Nanobody variants against a Corynebacterium tyrosine-type recombinase/integrase

The surface that the nanobody covers on this Corynebacterium tyrosine-type recombinase/integrase is mostly helical, with contributions from strands and loops. It mixes charged, polar and hydrophobic side chains.

Target sequence: MPDALIADALQAAPNDVRLAIEIMAVCGLRRAECACVHARDVEPVGKGWMLRVKGKGGHVRTVPCPARLARRISSAGAWLFPGDDHGHISPAWLGKRVTRYLPEGWTPHKLRHRFASVAYADGGRDLRAVQAALGHASIATTQIYVSTDDDAVARSVQAAWKIAI

Starting nanobody (VHH, 122 residues): QVQLQESGGGLVQPGGSLRLSCAASGFTISKYDTSWVRQAPGEGREWVSDIDPNDGDTYYADSVKGRFTIARDNVKNTLYLLMDSLKSDDTAVYYCAREKKEYGMSFDDMYWGQGTQVTVSS

Computed backbone of the complex, before any changes:
């Protein structure tokens, strides 16, 4: 998804939808993961912030989170997006709300795809770092996982922290 | 050139009030997430409050909720912090800070003013 179209959607959306768009485009969360963000999922690490994400199969990962988004998440005091799905918004409803503010033919999956593309291209072309940030299991034909450098993950994710106009 | 100039600090008794001002130049204050940040003696910097540039919603650290009010005057290009019911642990240098980019990692990614001293003592 072109960054100019994301910028237009961010300007038009109400505050909660804008936060959802930002989290998916800038931190790379799935719609279902974004729906489950809770104030306790952010924590300070070094000079910055990390967002804890429960992905598919109950796997947990952490991704670097911009300071402003971390403050907004923390300020919620509870679920970032409250609703009727065990206290939070359902992923389907969040997706519908987000799609209303995206251009025709664009979806929440396109925001996450934008994250992956920019994190790869501008973050040093480290595919394993991007896969770690996205919560993808590597296609496991090997029993050996190459350990991803924490700095490489941070560089890749932080490269996506720019929605260019 | 982005510049931020804080004023309005001083000595006040517990329970007292102050209004801090931050005059901005080199940018339009309503277009950026501009924050109040404080630093007590010997402590790290603590985010206090900001105002969302898009919808004007206000956000506060738990330590100041209900006592502090952030406001923005777009005509004067000025950010305010109205501080009521001041306590001794509010003693700090108060800074106005703007993110250099929309998605910064930390306080190192901000433009800073020189700060204004607030001292709460009996």
């Amino acid at each position: 998804m072109p960054d100019a179209l994301i910028a237009d959607a961010l300007q038009a959306a109400p505050n909660d939808v804008r936060l959802a768009i930002e989290i998916m485009a800038v931190c790379g969360l799935r719609r279902a993961e974004c729906a489950c963000v809770h104030a306790r999922d952010v924590e300070p690490v070094g000079k910055g912030w990390m967002l804890r994400v429960k992905g598919k199969g109950g796997h947990v990962r952490t991704v670097p989170c911009p300071a402003r988004l971390a403050r907004r998440i923390s300020s919620a005091g509870a679920w970032l997006f409250p609703g009727d799905d065990h206290g939070h918004i359902s992923p389907a409803w969040l997706g519908k709300r987000v799609t209303r503010y995206l251009p025709e033919g664009w979806t929440p999956h396109k925001l996450r795809h934008r994250f992956a593309s920019v994190a790869y291209a501008d973050g040093g072309r480290d595919l394993r770092a991007v896969q770690a940030a996205l919560g993808h299991a590597s296609i496991a034909t090997t029993q050996i996982y190459v350990s991803t450098d924490d700095d490489a993950v941070a560089r890749s994710v932080q490269a996506a922290w720019k929605i260019a106009i | 050139q982005v510049q931020l100039q804080e004023s309005g600090g001083g000595l006040v008794q517990p329970g007292g009030s102050l209004r801090l001002s931050c005059a901005a130049s080199g940018f339009t204050i309503s277009k950026y997430d501009t924050s109040w940040v404080r630093q007590a003696p010997g402590e790290g910097r603590e985010w206090v409050s900001d105002i969302d540039p898009n919808d004007g919603d206000t956000y506060y650290a738990d330590s100041v909720k209900g006592r502090f009010t952030i406001a923005r005057d777009n005509v004067k290009n000025t950010l305010y912090l109205l501080m009521d019911s001041l306590k001794s642990d509010d003693t700090a240098v108060y800074y106005c800070a703007r993110e250099k980019k929309e998605y910064g990692m930390s306080f190192d990614d901000m433009y800073w003013g020189q700060g204004t001293q607030v001292t709460v003592s009996s």

All structures and changes in binding are predictions, not measurements. Residues are numbered sequentially along each chain, not by an antibody scheme. Mutations are always in the binder, and each design is compared with its parent, the best design so far. The first parent is the starting nanobody, which cannot be placed reliably on the target.

The first design carries G104A in CDR3 and is predicted to bind more loosely than the parent. Alanine adds a methyl group and restricts the backbone, but neither version has a dependable binding mode, so contacts cannot explain the loss. The starting nanobody remains the parent.

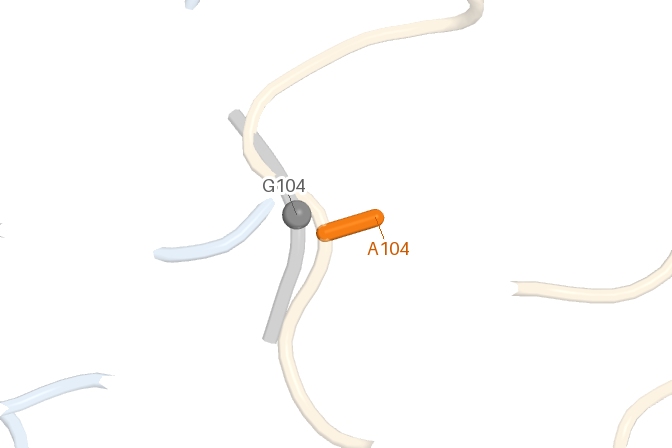
G104A is shown with the old side chain gray and the new one orange; target residues, blue in close-ups, are too distant to be drawn here. Only one of the repeated predictions is pictured each time, with dashes for its possible hydrogen bonds; the text counts only contacts that most of the models share.

Our model estimates that G104A and F107W together, both in CDR3, greatly boost binding. The complex is now well defined: binder A104 and W107 form backbone-to-backbone hydrogen bonds with target A67 and K47, respectively, and the tryptophan rests against target K47 and W49. Only F107W separates this design from the preceding one, suggesting that the larger ring anchors the loop. Whether the alanine also helps here is unresolved. This design becomes the parent.

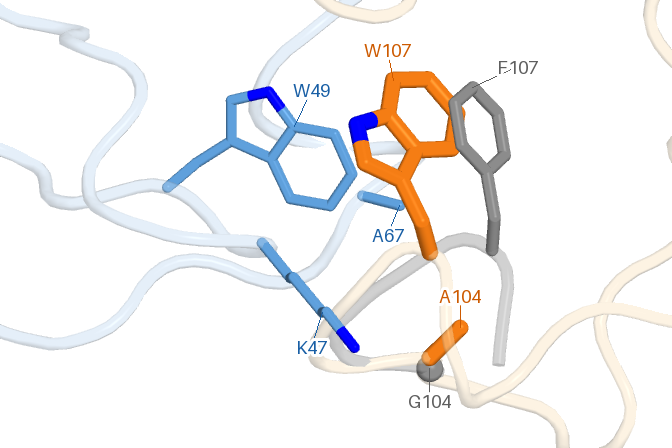
G104A and F107W are shown with target K47, W49 and A67.

With E102Y and M105W in CDR3, predicted affinity sinks below the parent's. Binder E102 has no persistent contact, whereas Y102 hydrogen-bonds to target E22 and touches I165. Binder W105 keeps the methionine's contacts with target P64, Q158 and W161, adds G48 and W49, and hydrogen-bonds to the W49 backbone. However, binder W107 loses its packing against target K47, so the added bulk may disturb the neighbouring anchor. Neither mutation is kept.

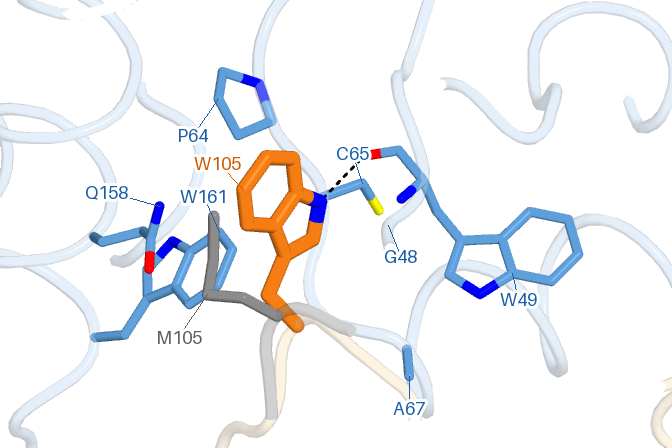
M105W is shown with target residues including G48, W49, P64, Q158 and W161.

Our model suggests that Y59V in CDR2 severely hinders recognition of the target. Binder Y59 lies against target R72, a helical residue, and the valine variant has no reliable placement. A short, branched side chain probably cannot replace the broad face that an aromatic ring offers to arginine. Tyrosine stays.

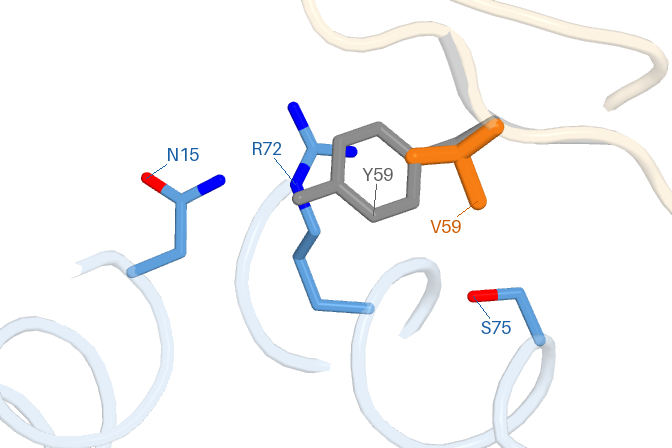
Y59V, overlaid on the parent's pose, is shown with target N15, R72 and S75.

Predicted binding after S106V in CDR3 is much weaker. Binder S106 sits against target K47, and with valine the binding mode becomes uncertain. A larger, branched side chain may crowd this position, next to the backbone hydrogen bond made by binder W107. The parent is unchanged.

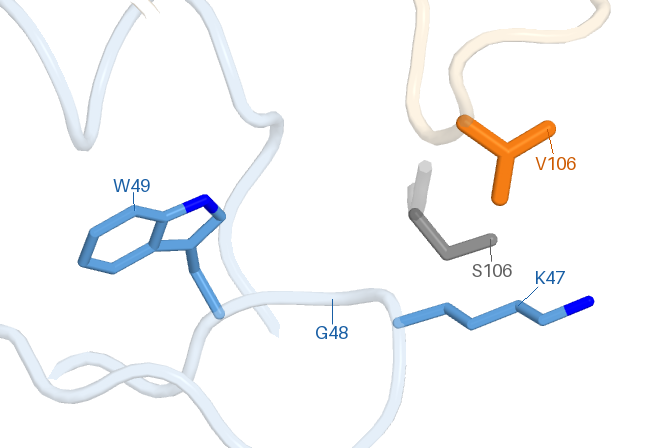
S106V is shown with target K47, G48 and W49.

The next design carries Y103V in CDR3 and is predicted to bind far more loosely than the parent. Binder Y103 hydrogen-bonds to target E22 and nestles among E22, V26, P66, W161 and I163. Valine has neither the reach nor the hydroxyl, which plausibly explains why no well-defined complex results. The mutation is dropped.

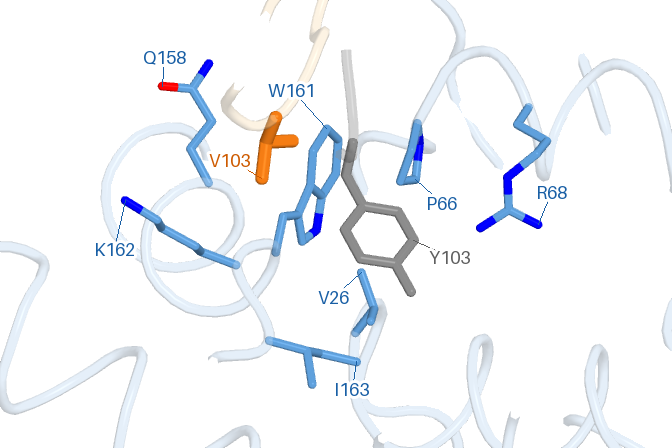
Y103V, overlaid on the parent's pose, is shown with target residues including V26, P66, W161 and I163.

Our model estimates that A104S in CDR3 sharply diminishes binding. The parent's A104 hydrogen-bonds to target A67 through the backbone, which serine could also do, yet the variant cannot be placed with confidence. That contact alone does not explain the loss, although the hydroxyl may be poorly accommodated. Alanine is retained.

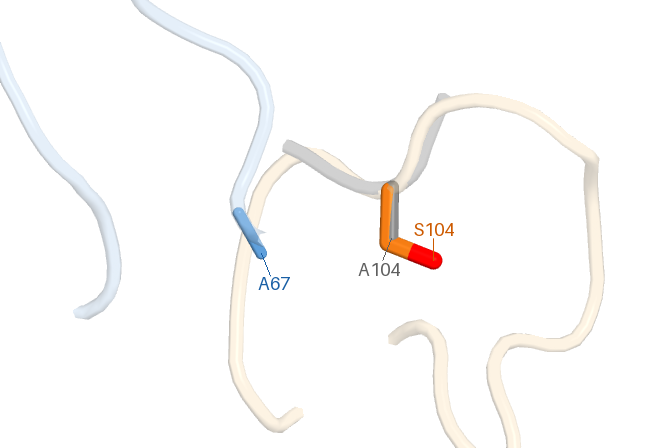
A104S is shown with target A67.

The Y103R variant's predicted affinity falls far below the parent's. Arginine is long, but it brings a flexible, charged group to the site where tyrosine meets target V26, P66 and W161. No dependable complex forms in the model, suggesting that any attraction to target E22 cannot replace the ring's fit. The parent stands.

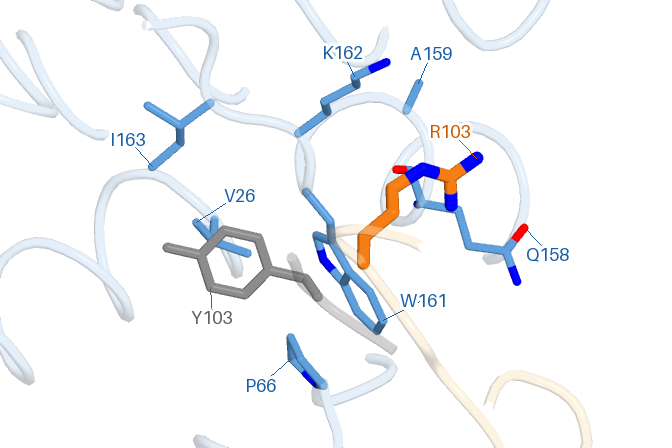
Y103R, overlaid on the parent's pose, is shown with target residues including V26, P66, Q158 and W161.

Our model suggests that Y103F strongly hinders recognition of the target. Phenylalanine preserves the ring and removes only the hydroxyl, yet the binding mode is no longer defined. This points to the hydrogen bond with target E22 as an important part of the tyrosine's contribution. The mutation is not kept.

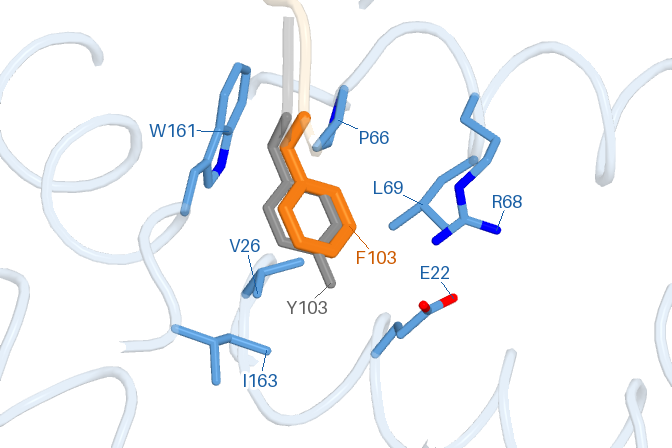
Y103F is shown with target residues including E22, V26, P66 and W161.

Binding after Y59A in CDR2 is predicted to be much weaker. Alanine removes the ring that lies against target R72, leaving the nanobody's position uncertain. Since valine fares similarly, loss of the tyrosine is a likelier cause than a clash from branching. Binder Y59 is retained.

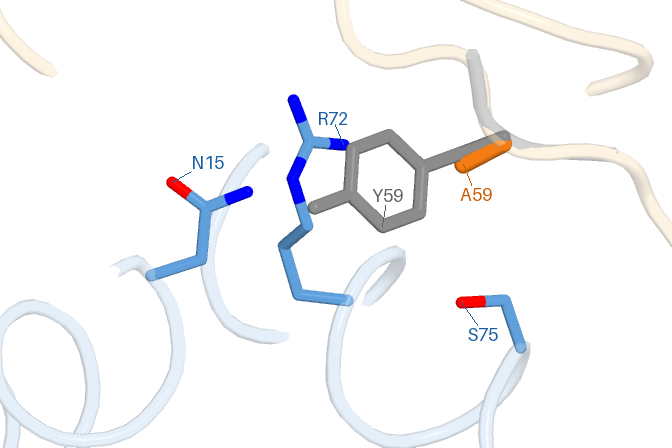
Y59A, overlaid on the parent's pose, is shown with target N15, R72 and S75.

Combining D55S in CDR2 with W107Y in CDR3 gives a design predicted to bind far more loosely than the parent. Binder D55 hydrogen-bonds to target N15, while binder W107 covers target K47 and W49. Both replacements are smaller and could weaken these contacts, but the variant has no reliable placement and their effects cannot be separated. Both are discarded.

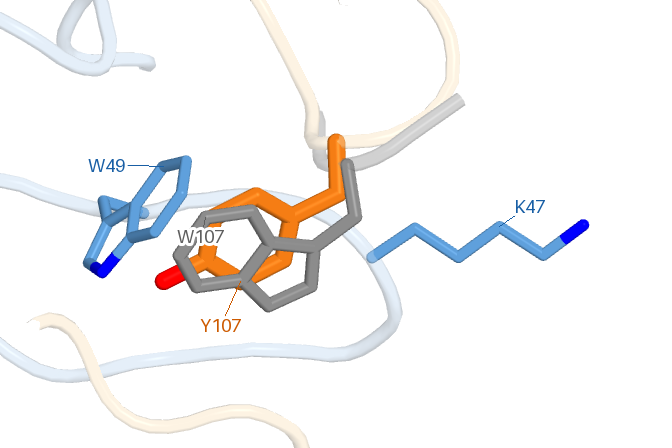
W107Y is shown with target K47 and W49.

Our model estimates that Y103D greatly diminishes binding. Aspartate removes the ring from a largely hydrophobic site and puts a negative charge near target E22, and no settled complex results. Together, the replacements at binder position 103 suggest that both ring and hydroxyl matter. Tyrosine stays.

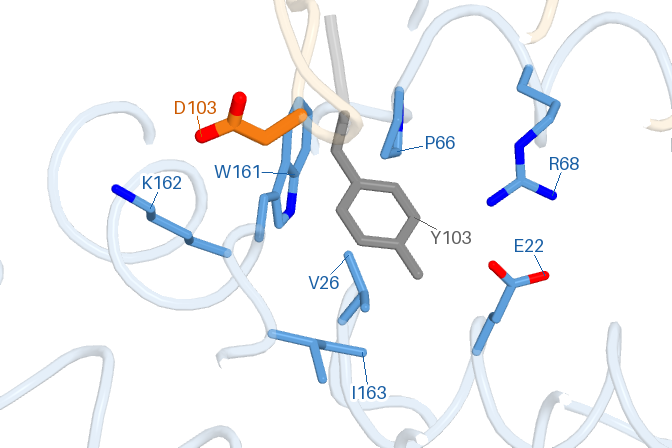
Y103D, overlaid on the parent's pose, is shown with target residues including E22, V26, P66 and W161.

With E102Y and A104S, expected affinity sinks far below the parent's. Binder E102 has no steady partner in the parent, binder A104 bonds to the target A67 backbone, and the variant's contacts are uncertain. A104S alone already causes a large loss, which the tyrosine does not rescue. Neither mutation is carried forward.

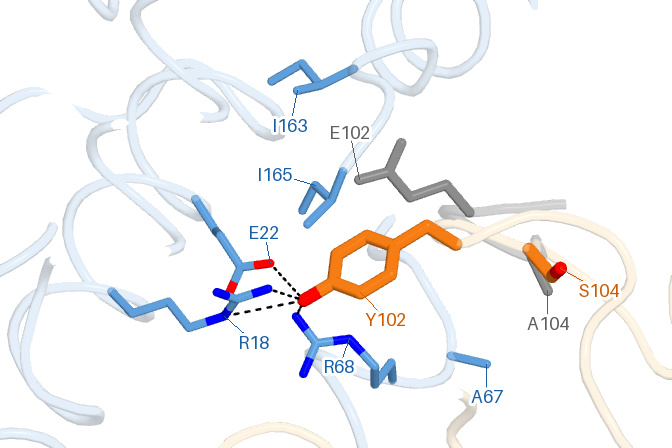
E102Y and A104S are shown with target residues including R18, E22, A67 and I165.

Our model suggests that M105W alone severely hinders recognition of the target. The flexible methionine fits against target P64, Q158 and W161, whereas the tryptophan variant lacks a defined binding mode. Its rigid ring may be too bulky. The loss is milder when E102Y accompanies it, so that mutation may partly compensate. Methionine is retained.

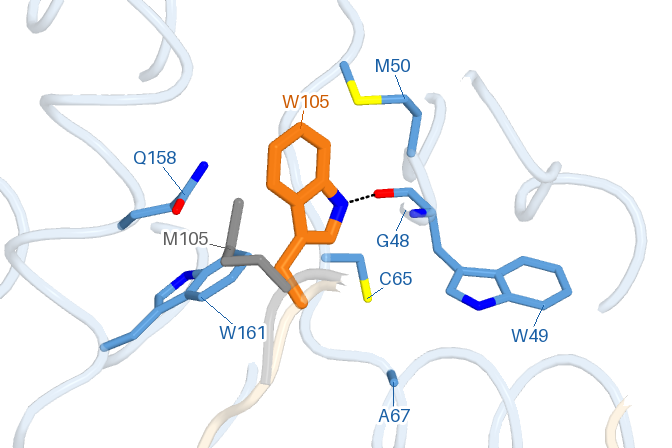
M105W is shown with target residues including G48, W49, Q158 and W161.

Predicted binding after D57S in CDR2 is stronger. Binder D57 hydrogen-bonds to target N15, whereas serine only grazes it, so the contacts do not account for the gain. One possibility is that removing a charge eases repulsion in a loop that also carries binder D52 and D55. This design becomes the parent.

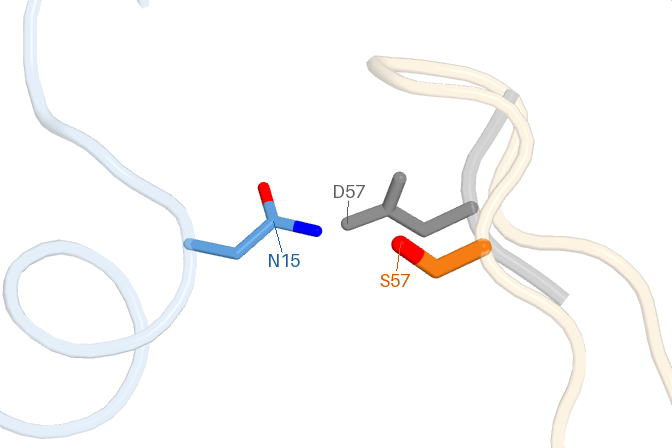
D57S is shown with target N15.

The next design carries S106T in CDR3 and is predicted to bind more loosely than the parent. Threonine keeps the serine's contact with target K47 and also reaches G48, with no net benefit. Both threonine and valine branch close to the backbone, suggesting limited room, while the retained hydroxyl may explain threonine's milder loss. Serine stays.

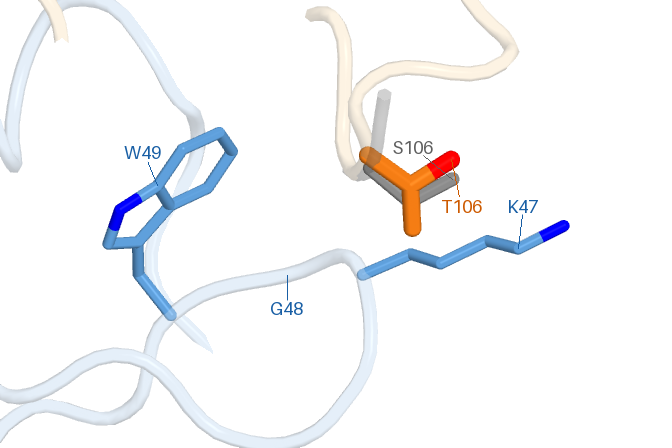
S106T is shown with target K47, G48 and W49.

Our model estimates that M110F in CDR3 boosts binding. Methionine makes only marginal contact with target A67, whereas phenylalanine sits against it. The flat, hydrophobic ring probably covers this small helical residue more fully. This design becomes the parent.

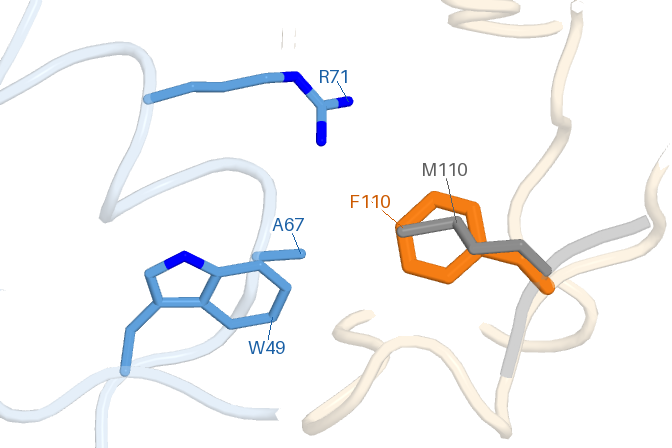
M110F is shown with target W49, A67 and R71.

The F110V variant's predicted affinity falls far below the parent's. The ring that covers target A67 is gone, and the nanobody can no longer be placed reliably. Valine is hydrophobic but shorter than methionine or phenylalanine, so reach appears to matter here. Phenylalanine is retained.

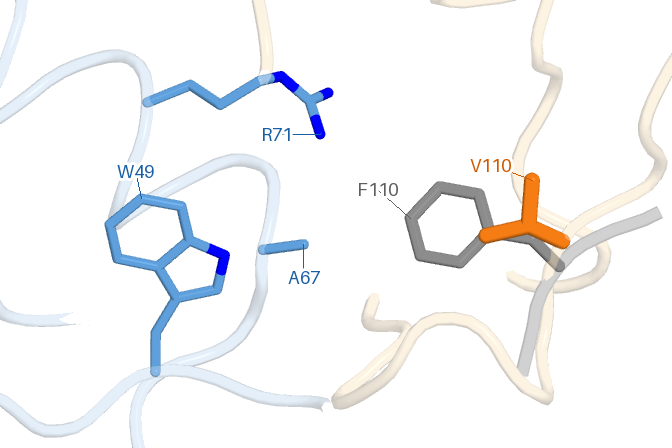
F110V is shown with target W49, A67 and R71.

The best design overall carries D57S, G104A, F107W and M110F. It has a confidently modelled interface and is predicted to bind far better than the starting nanobody.

Final sequence: QVQLQESGGGLVQPGGSLRLSCAASGFTISKYDTSWVRQAPGEGREWVSDIDPNDGSTYYADSVKGRFTIARDNVKNTLYLLMDSLKSDDTAVYYCAREKKEYAMSWDDFYWGQGTQVTVSS

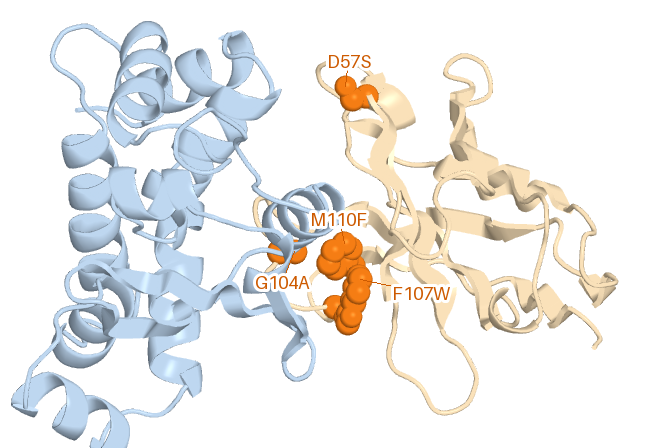
The whole final complex is shown with the target pale blue, the binder pale orange and the side chains that differ from the start as orange spheres.

Against this target, the predictions favor a closely fitted CDR3 with aromatic residues at specific positions. These are tyrosine at binder position 103, bonding to target E22 beside V26, P66 and W161; tryptophan at 107, against target K47 and W49; and phenylalanine at 110, over target A67. Between them, the binder fares best with small A104 and S106 and flexible M105, while backbone hydrogen bonds tie the loop to target A67 and K47. Outside CDR3, the predictions favor tyrosine at binder position 59, against target R72, and serine over aspartate at 57.

The modelled interface also pairs acidic binder residues with basic target residues. Binder D33 and D50 form salt bridges with target R71 and R72, binder D52 with R72, binder E99 with R71, and binder D108 with K47. Binder D52 and D55 hydrogen-bond to target N15, and framework residues W47 and K65 meet target S75, though none of these binder positions is tested alone. The predictions disfavor shortening the aromatic side chains, removing the hydroxyl at 103, adding one at 104, and introducing tryptophan at 105 or branching at 106, even where a larger residue touches more of the target.